The target is a DUF3572 domain-containing protein from Paracoccus, and the sequence used here may represent a single domain of it. Its binding site is mostly helical, with nonpolar side chains lying among acidic and basic ones.

Target sequence: MAYSVPQAADLSTRVLIELVDRPQDLARFMDQAGLRPKDLRDIATRPEVALFLLDFLVEDDDRILSFAQALHLRPQDIMAARTALSGPGSYGWEAD

The starting design, an 85-residue minibinder: MPHAHRKPTAAERREYRRERRKAIRRLERIRRRALARAGGDERARARINEMHDDWIEFAEALEDILLPHEARRLFRNIEEFLRTL

Folding the sequences together gives this model.
């Protein structure tokens, strides 16, 4: 099912909430992205930053599967949200 | 839709700020214990203070995002995370 940008942003917020339940994954995300906890506020409020979070999920098969199960989603739903956030509708307004 | 995440109301944001203040007081106790364990190790103390400041800022950023029940869960998890460092 295709995701709109608002739906993908909402899913990304749900992912962030789940990530804070998983301190090891949260720490790994911040280390890999070079982020501190305070930097995560932009991820929670901006779709373009949320894409970074979804990339973290899709980079590890166990991680994407585990998050999908916890959120009652399929991995394909997470990938669809990532695709929606990567499209012109999420970032194209500022660049174009 | 049961999966849609709605924005908190003004009343829920006030409740979130109240819960955040309580959580910050608990986090300060955790910070003091961590600093006591670090003693005079200045690098460890700086890391502890930076981590705590960062998490407080993160909690401030979520005021417009989380509902009160989500906030209570978040604060428990932050406390547990910082306690296990």
């Amino acid at each position: 099912m295709a995701y709109s940008v608002p739906q993908a942003a909402d899913l990304s917020t749900r992912v962030l909430i789940e990530l804070v339940d998983r301190p090891q994954d949260l720490a790994r995300f911040m280390d890999q992205a070079g982020l501190r906890p305070k930097d995560l506020r932009d991820i929670a409020t901006r779709p373009e930053v949320a894409l970074f979070l979804l990339d973290f999920l899709v980079e590890d098969d166990d991680r994407i599967l585990s998050f999908a199960q916890a959120l009652h989603l399929r991995p394909q739903d997470i990938m669809a949200a990532r695709t929606a956030l990567s499209g012109p509708g999420s970032y194209g307004w500022e660049a174009d | 839709m049961p999966h849609a995440h709605r924005k908190p109301t003004a009343a829920e944001r006030r409740e979130y700020r109240r819960e955040r203040r309580k959580a910050i007081r608990r986090l300060e106790r955790i910070r003091r214990r961590a600093l006591a364990r670090a003693g005079g190790d200045e690098r460890a103390r700086a890391r502890i203070n930076e981590m705590h400041d960062d998490w407080i800022e993160f909690a401030e950023a979520l005021e417009d995002i989380l509902l009160p029940h989500e906030a209570r869960r978040l604060f428990r998890n932050i406390e547990e995370f910082l306690r296990t460092l």

All structures here are computed, and each effect on binding reflects how a structure prediction model judges the interface, with nothing measured.

At the start, Trp55 and Phe58 on the binder's second helix lie against a nonpolar patch formed by target Val20, Leu26, Pro37 and Leu40. Acidic residues on the same helix pair with target Arg36 and Arg41, while the third helix meets target Val20 and Asp21. Each step makes one replacement in the template, the best binder so far, and is judged against it.

## Step 1: R73A

R73A leaves predicted affinity about the same, so the template keeps its arginine. On the binder's third helix, Arg73 forms a salt bridge with target Asp21, which alanine hardly reaches. The bridge seems to add little net benefit, as is common when charged groups could otherwise interact with water.

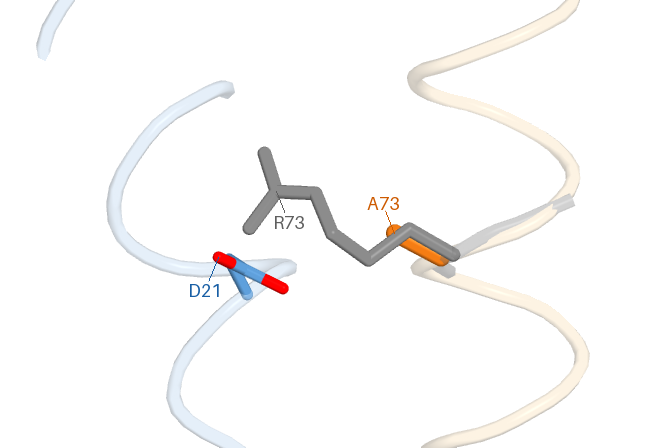
R73A beside target Asp21, with the old binder laid onto the new pose, the old side chain in gray, the new one in orange and the target in blue. Here and below, any dashes link polar atoms that lie close in one sampled model; the description keeps to bonds found in a majority of the models.

## Step 2: N77H

The N77H variant scores level with the template and is set aside. Binder Asn77, in the third helix, rests against target Asp21 and hydrogen-bonds to it. Histidine preserves both interactions and extends its ring to target Val20 and Pro23, but the wider contact brings no evident advantage.

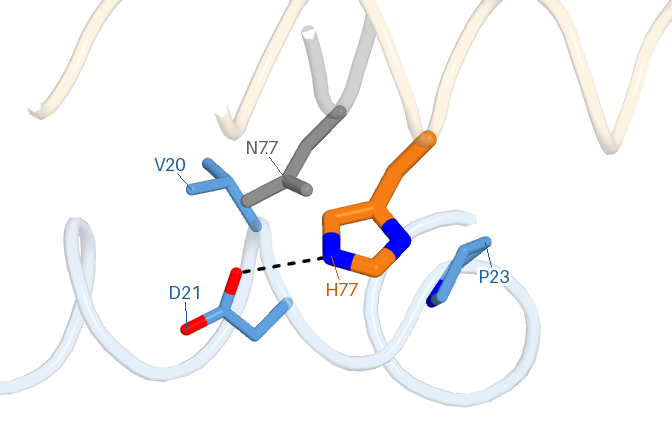
N77H with target Val20, Asp21 and Pro23.

## Step 3: L62F

With L62F, the binder is predicted to bind about as tightly as before, and leucine stays. Leu62 on the binder's second helix only grazes target Leu16 and Ala44. The larger phenylalanine settles against Leu16, a reasonable nonpolar match that is nevertheless not enough to improve the design.

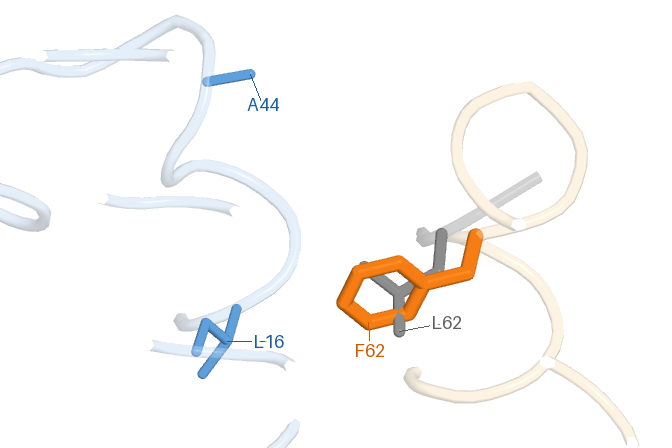
L62F with target Leu16 and Ala44.

## Step 4: I65F

The calculation is indifferent to I65F, which is not kept. Binder Ile65, in the loop between the second and third helices, makes only glancing contact with target Thr13 and Ala44. Phenylalanine reaches Thr13 more fully, and binder His5 comes to rest on target Arg14. In this pose there appears to be room for a ring, but little reward.

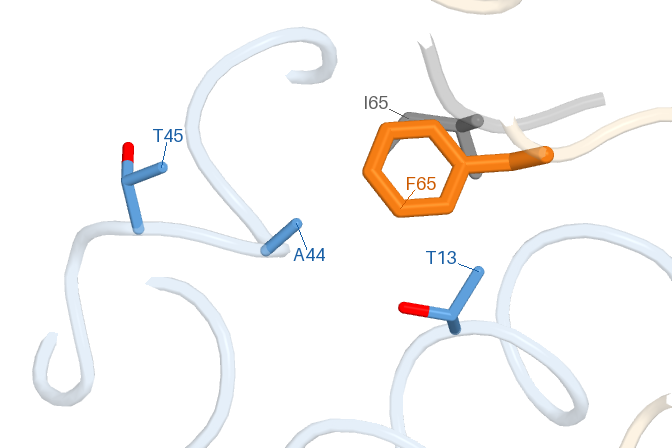
I65F with target Thr13, Ala44 and Thr45.

## Step 5: F58V

F58V is predicted to bind far more tightly, and this variant becomes the template. On the binder's second helix, Phe58 lies against target Val20, Pro37 and Leu40. Valine keeps Leu40 and exchanges the others for target Met30. Elsewhere, binder Trp55 gains contact with target Ala27, binder Ala61 meets target Lys38, and binder Asn77 hydrogen-bonds to the backbone of target Val20.

Changes spread over two helices suggest that the binder has shifted its seating. The bulky ring may have propped the surfaces apart, whereas valine remains nonpolar and lets its neighbors settle.

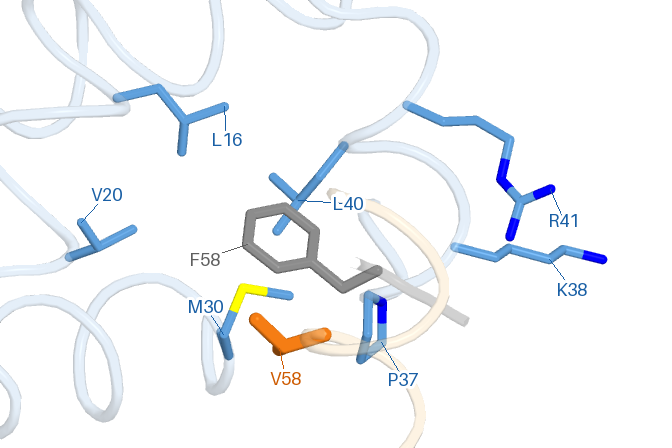
F58V among target Leu16, Val20, Met30, Pro37, Lys38, Leu40 and Arg41.

## Step 6: I56V

Predicted affinity is essentially unchanged by I56V, and the template stands. Position 56 is on the binder's second helix, but neither side chain holds a lasting contact with the target. Farther off, binder His5 picks up target Thr13 while binder Val58 loses target Leu40, with no clear net effect.

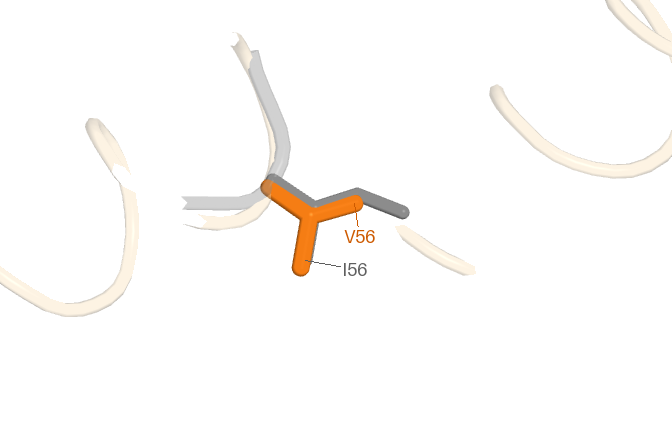
I56V, with no target residue near enough to draw.

## Step 7: E50K

E50K scores about the same as the template and is not carried forward. Binder Glu50, on the second helix, pairs with target Arg36 in the starting design but has no regular partner in the current template. Lysine forms a salt bridge with target Asp31, while binder Val58 slips away from target Leu40. The changes may offset each other, or both may simply matter little.

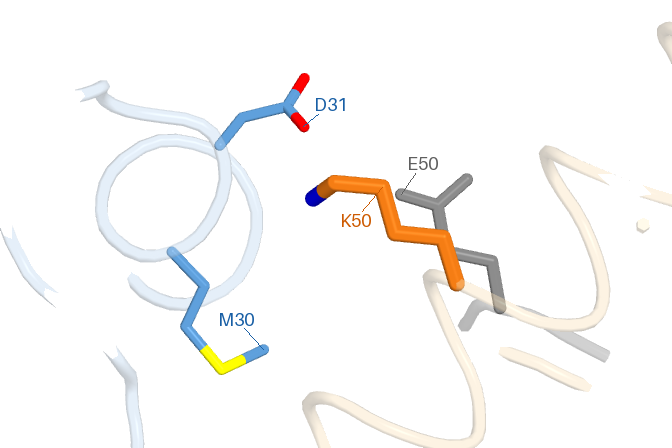
E50K with target Met30 and Asp31.

## Step 8: I24V

I24V is neither favored nor disfavored by the calculation, so isoleucine remains. This position in the binder's first helix has no persistent contact with the target before or after. Trimming a carbon away from the interface is apparently tolerated.

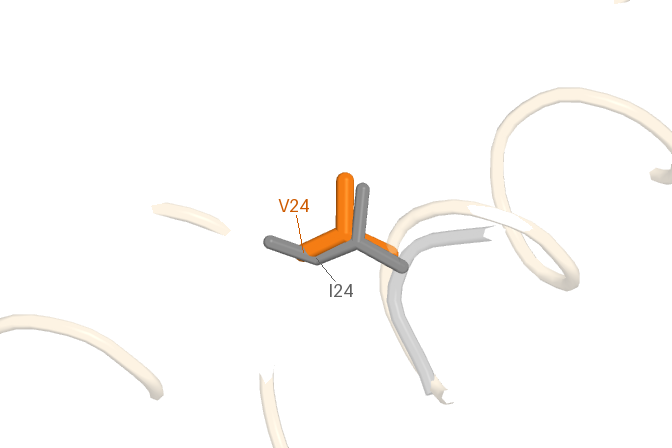
I24V, with no target residue within drawing range.

## Step 9: H3V

After H3V, predicted binding is much as it was, and the template is retained. His3, in the binder's N-terminal loop, just brushes target Arg14, and valine is similarly marginal against target Asp10 and Arg14. Binder His5 gains contact with target Thr13, again without visible benefit.

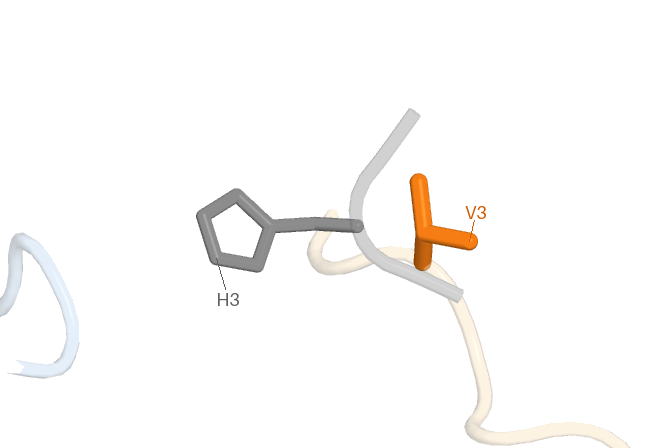
H3V, with the old binder laid onto the new pose and no target residue close enough to show.

## Step 10: N77R

The calculation disfavors N77R, and asparagine stays. In the template, Asn77 on the binder's third helix hydrogen-bonds to the backbone of target Val20 and touches target Pro23. Arginine bonds to the backbone of target Asp21 instead, lying against Asp21 and Pro23. Binder Trp55 trades target Ala27 for Pro23, binder Phe81 also loses Ala27, and binder Ala61 leaves target Lys38.

Histidine is tolerated here on the starting template, so asparagine may not be essential. The longer arginine may find its local partners at the expense of packing elsewhere.

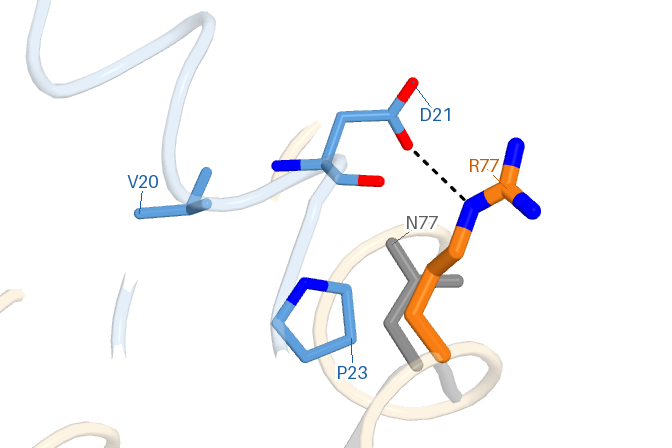
N77R with target Val20, Asp21 and Pro23.

## Step 11: E57F

Predicted affinity is lower with E57F, so the replacement is dropped. Glu57 on the binder's second helix leans on target Pro37, and phenylalanine does likewise. The differences lie elsewhere: binder Trp55 moves from target Ala27 to Pro23, binder Phe81 loses Ala27, and binder Asn77 gives up its hydrogen bond to the backbone of target Val20. Aromatic rings often stack well on proline, but this one seems to unsettle the wider fit.

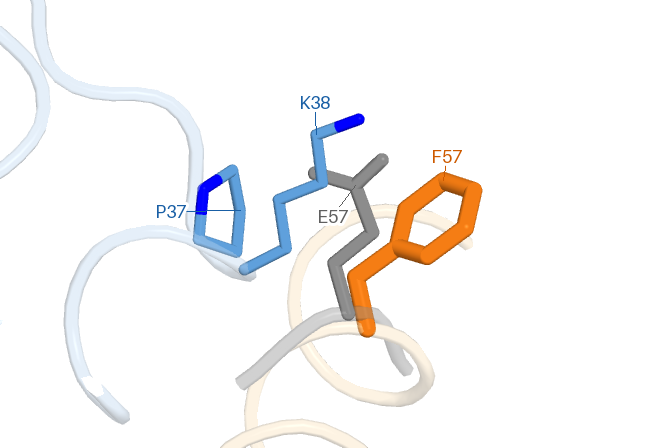
E57F with target Pro37 and Lys38.

## Step 12: W55F

W55F scores above the template and is carried forward alongside F58V. On the binder's second helix, Trp55 contacts target Leu26 and Ala27, while phenylalanine retains only Leu26. Neighboring binder Asp54 now rests against target Met30.

There are apparent costs. Binder Glu50 and Asp54 come near the like charge of target Asp31, binder Val58 loses target Leu40, and binder Asn77 loses its bond to the backbone of target Val20. The smaller ring may seat the helix well enough to outweigh these, though the contacts alone do not establish why it is preferred.

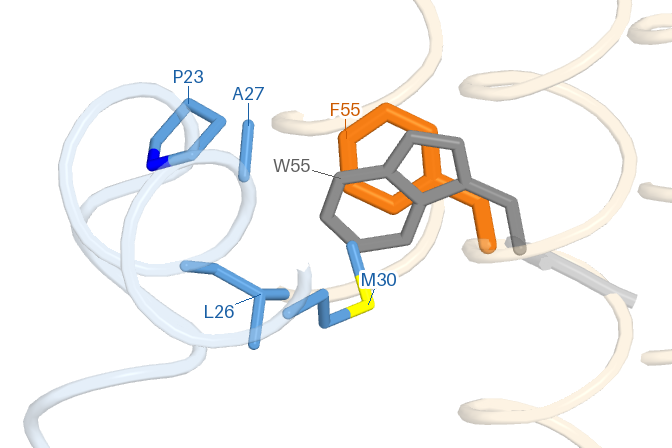
W55F with target Pro23, Leu26, Ala27 and Met30.

## Step 13: E57Y

The E57Y variant is predicted to bind more weakly, and glutamate is kept. From the binder's second helix, tyrosine touches target Pro37 just as glutamate does. Binder Asn77 regains its hydrogen bond to the backbone of target Val20, so that bond is a poor guide to the outcome.

Both aromatic replacements at position 57 fare worse. Glutamate may suit the positive surroundings of target Arg36 and Lys38, although it has no salt bridge to either in this template.

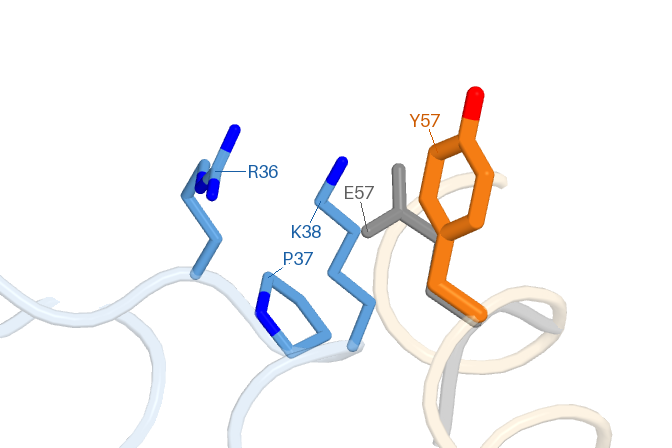
E57Y with target Arg36, Pro37 and Lys38.

## Step 14: I65F

On the current template, I65F scores below its parent and is discarded. The binder's loop residue Ile65 now lies against target Arg41. Phenylalanine keeps that contact and adds target Thr13 and Ile43, so lost contacts cannot explain the decline. The same replacement is neutral in step 4, which suggests that the pose reached with Val58 and Phe55 accommodates a ring here less easily.

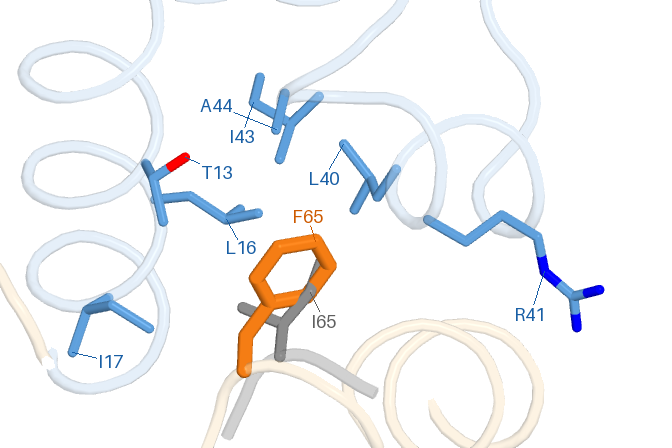
I65F among target Thr13, Leu16, Ile17, Leu40, Arg41, Ile43 and Ala44.

## Step 15: E70Q

E70Q makes no appreciable difference to predicted affinity and is not adopted. Glutamate and glutamine both rest on target Ile17 from the binder's third helix, suggesting that this contact depends on their similar shape more than on charge. Binder His5 gains target Thr13, while binder Ile65 loses target Arg41.

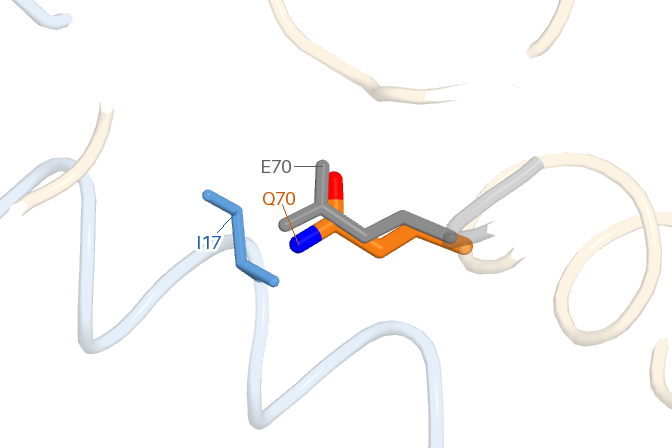
E70Q beside target Ile17.

## Step 16: L74A

Predicted affinity is higher with L74A, which joins F58V and W55F in the template. Leu74 on the binder's third helix sits against target Val20. Alanine maintains that contact and adds a hydrogen bond from its backbone to target Asp21. Binder Leu62 now reaches Val20 too, and binder Leu66 meets target Ile17 and Val20.

The short side chain probably lets the helix approach more closely, allowing nearby leucines to gather around the target's nonpolar surface.

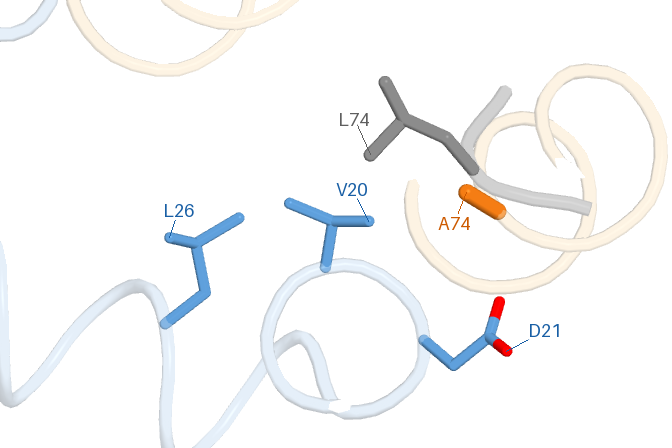
L74A with target Val20, Asp21 and Leu26.

## Step 17: I56V

Repeated on this template, I56V again scores about even, and isoleucine stays. Neither side chain at this position in the binder's second helix engages the target consistently, in keeping with step 6.

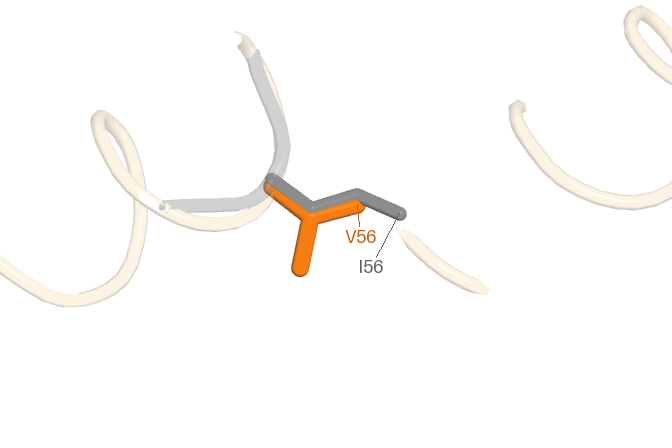
I56V, with no target residue close enough to appear.

## What the target wants from a binder

The best design overall is W55F/F58V/L74A. It is predicted to bind far more tightly than the start, and its interface is modelled with confidence.

Final sequence: MPHAHRKPTAAERREYRRERRKAIRRLERIRRRALARAGGDERARARINEMHDDFIEVAEALEDILLPHEARRAFRNIEEFLRTL

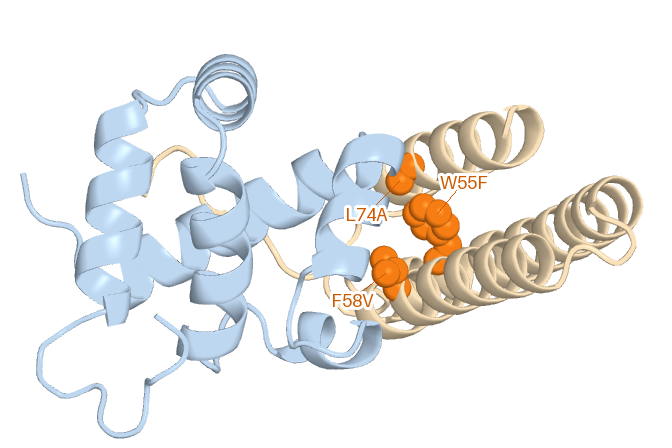
The whole final complex, with the target in pale blue, the binder in pale orange and the side chains of W55F/F58V/L74A as orange spheres.

The predictions favor a closely fitted, largely nonpolar interface. On the binder's second helix, Phe55 meets target Leu26, Asp54 and Val58 meet target Met30, and Leu62 covers target Leu16 and Val20. Binder Ile65, Leu66 and Glu70 gather at target Ile17. On the binder's third helix, Ala74 sits at target Val20 and Asp21, while Asn77, Ile78 and Phe81 surround target Pro23. Salt bridges join binder Arg47 to target Asp31 and binder Arg73 to target Asp21. Several of these positions are never varied, so their individual importance is uncertain.

The clearest computed preference is for smaller nonpolar side chains at three binder positions: valine over phenylalanine at 58 above all, phenylalanine over tryptophan at 55, and alanine over leucine at 74. Each comes with new contacts made by other residues, so a replacement is best judged across the whole interface.

The predictions also favor keeping binder Glu57, Ile65 and Asn77. They argue against phenylalanine or tyrosine at 57, arginine at 77, and phenylalanine at 65 once Phe55 and Val58 are present. Adding a salt bridge at binder position 50 or removing one at 73 changes little on the templates tested, as do small trims away from the interface. For this target, the calculations appear to reward side chains compact enough to let the helices settle together.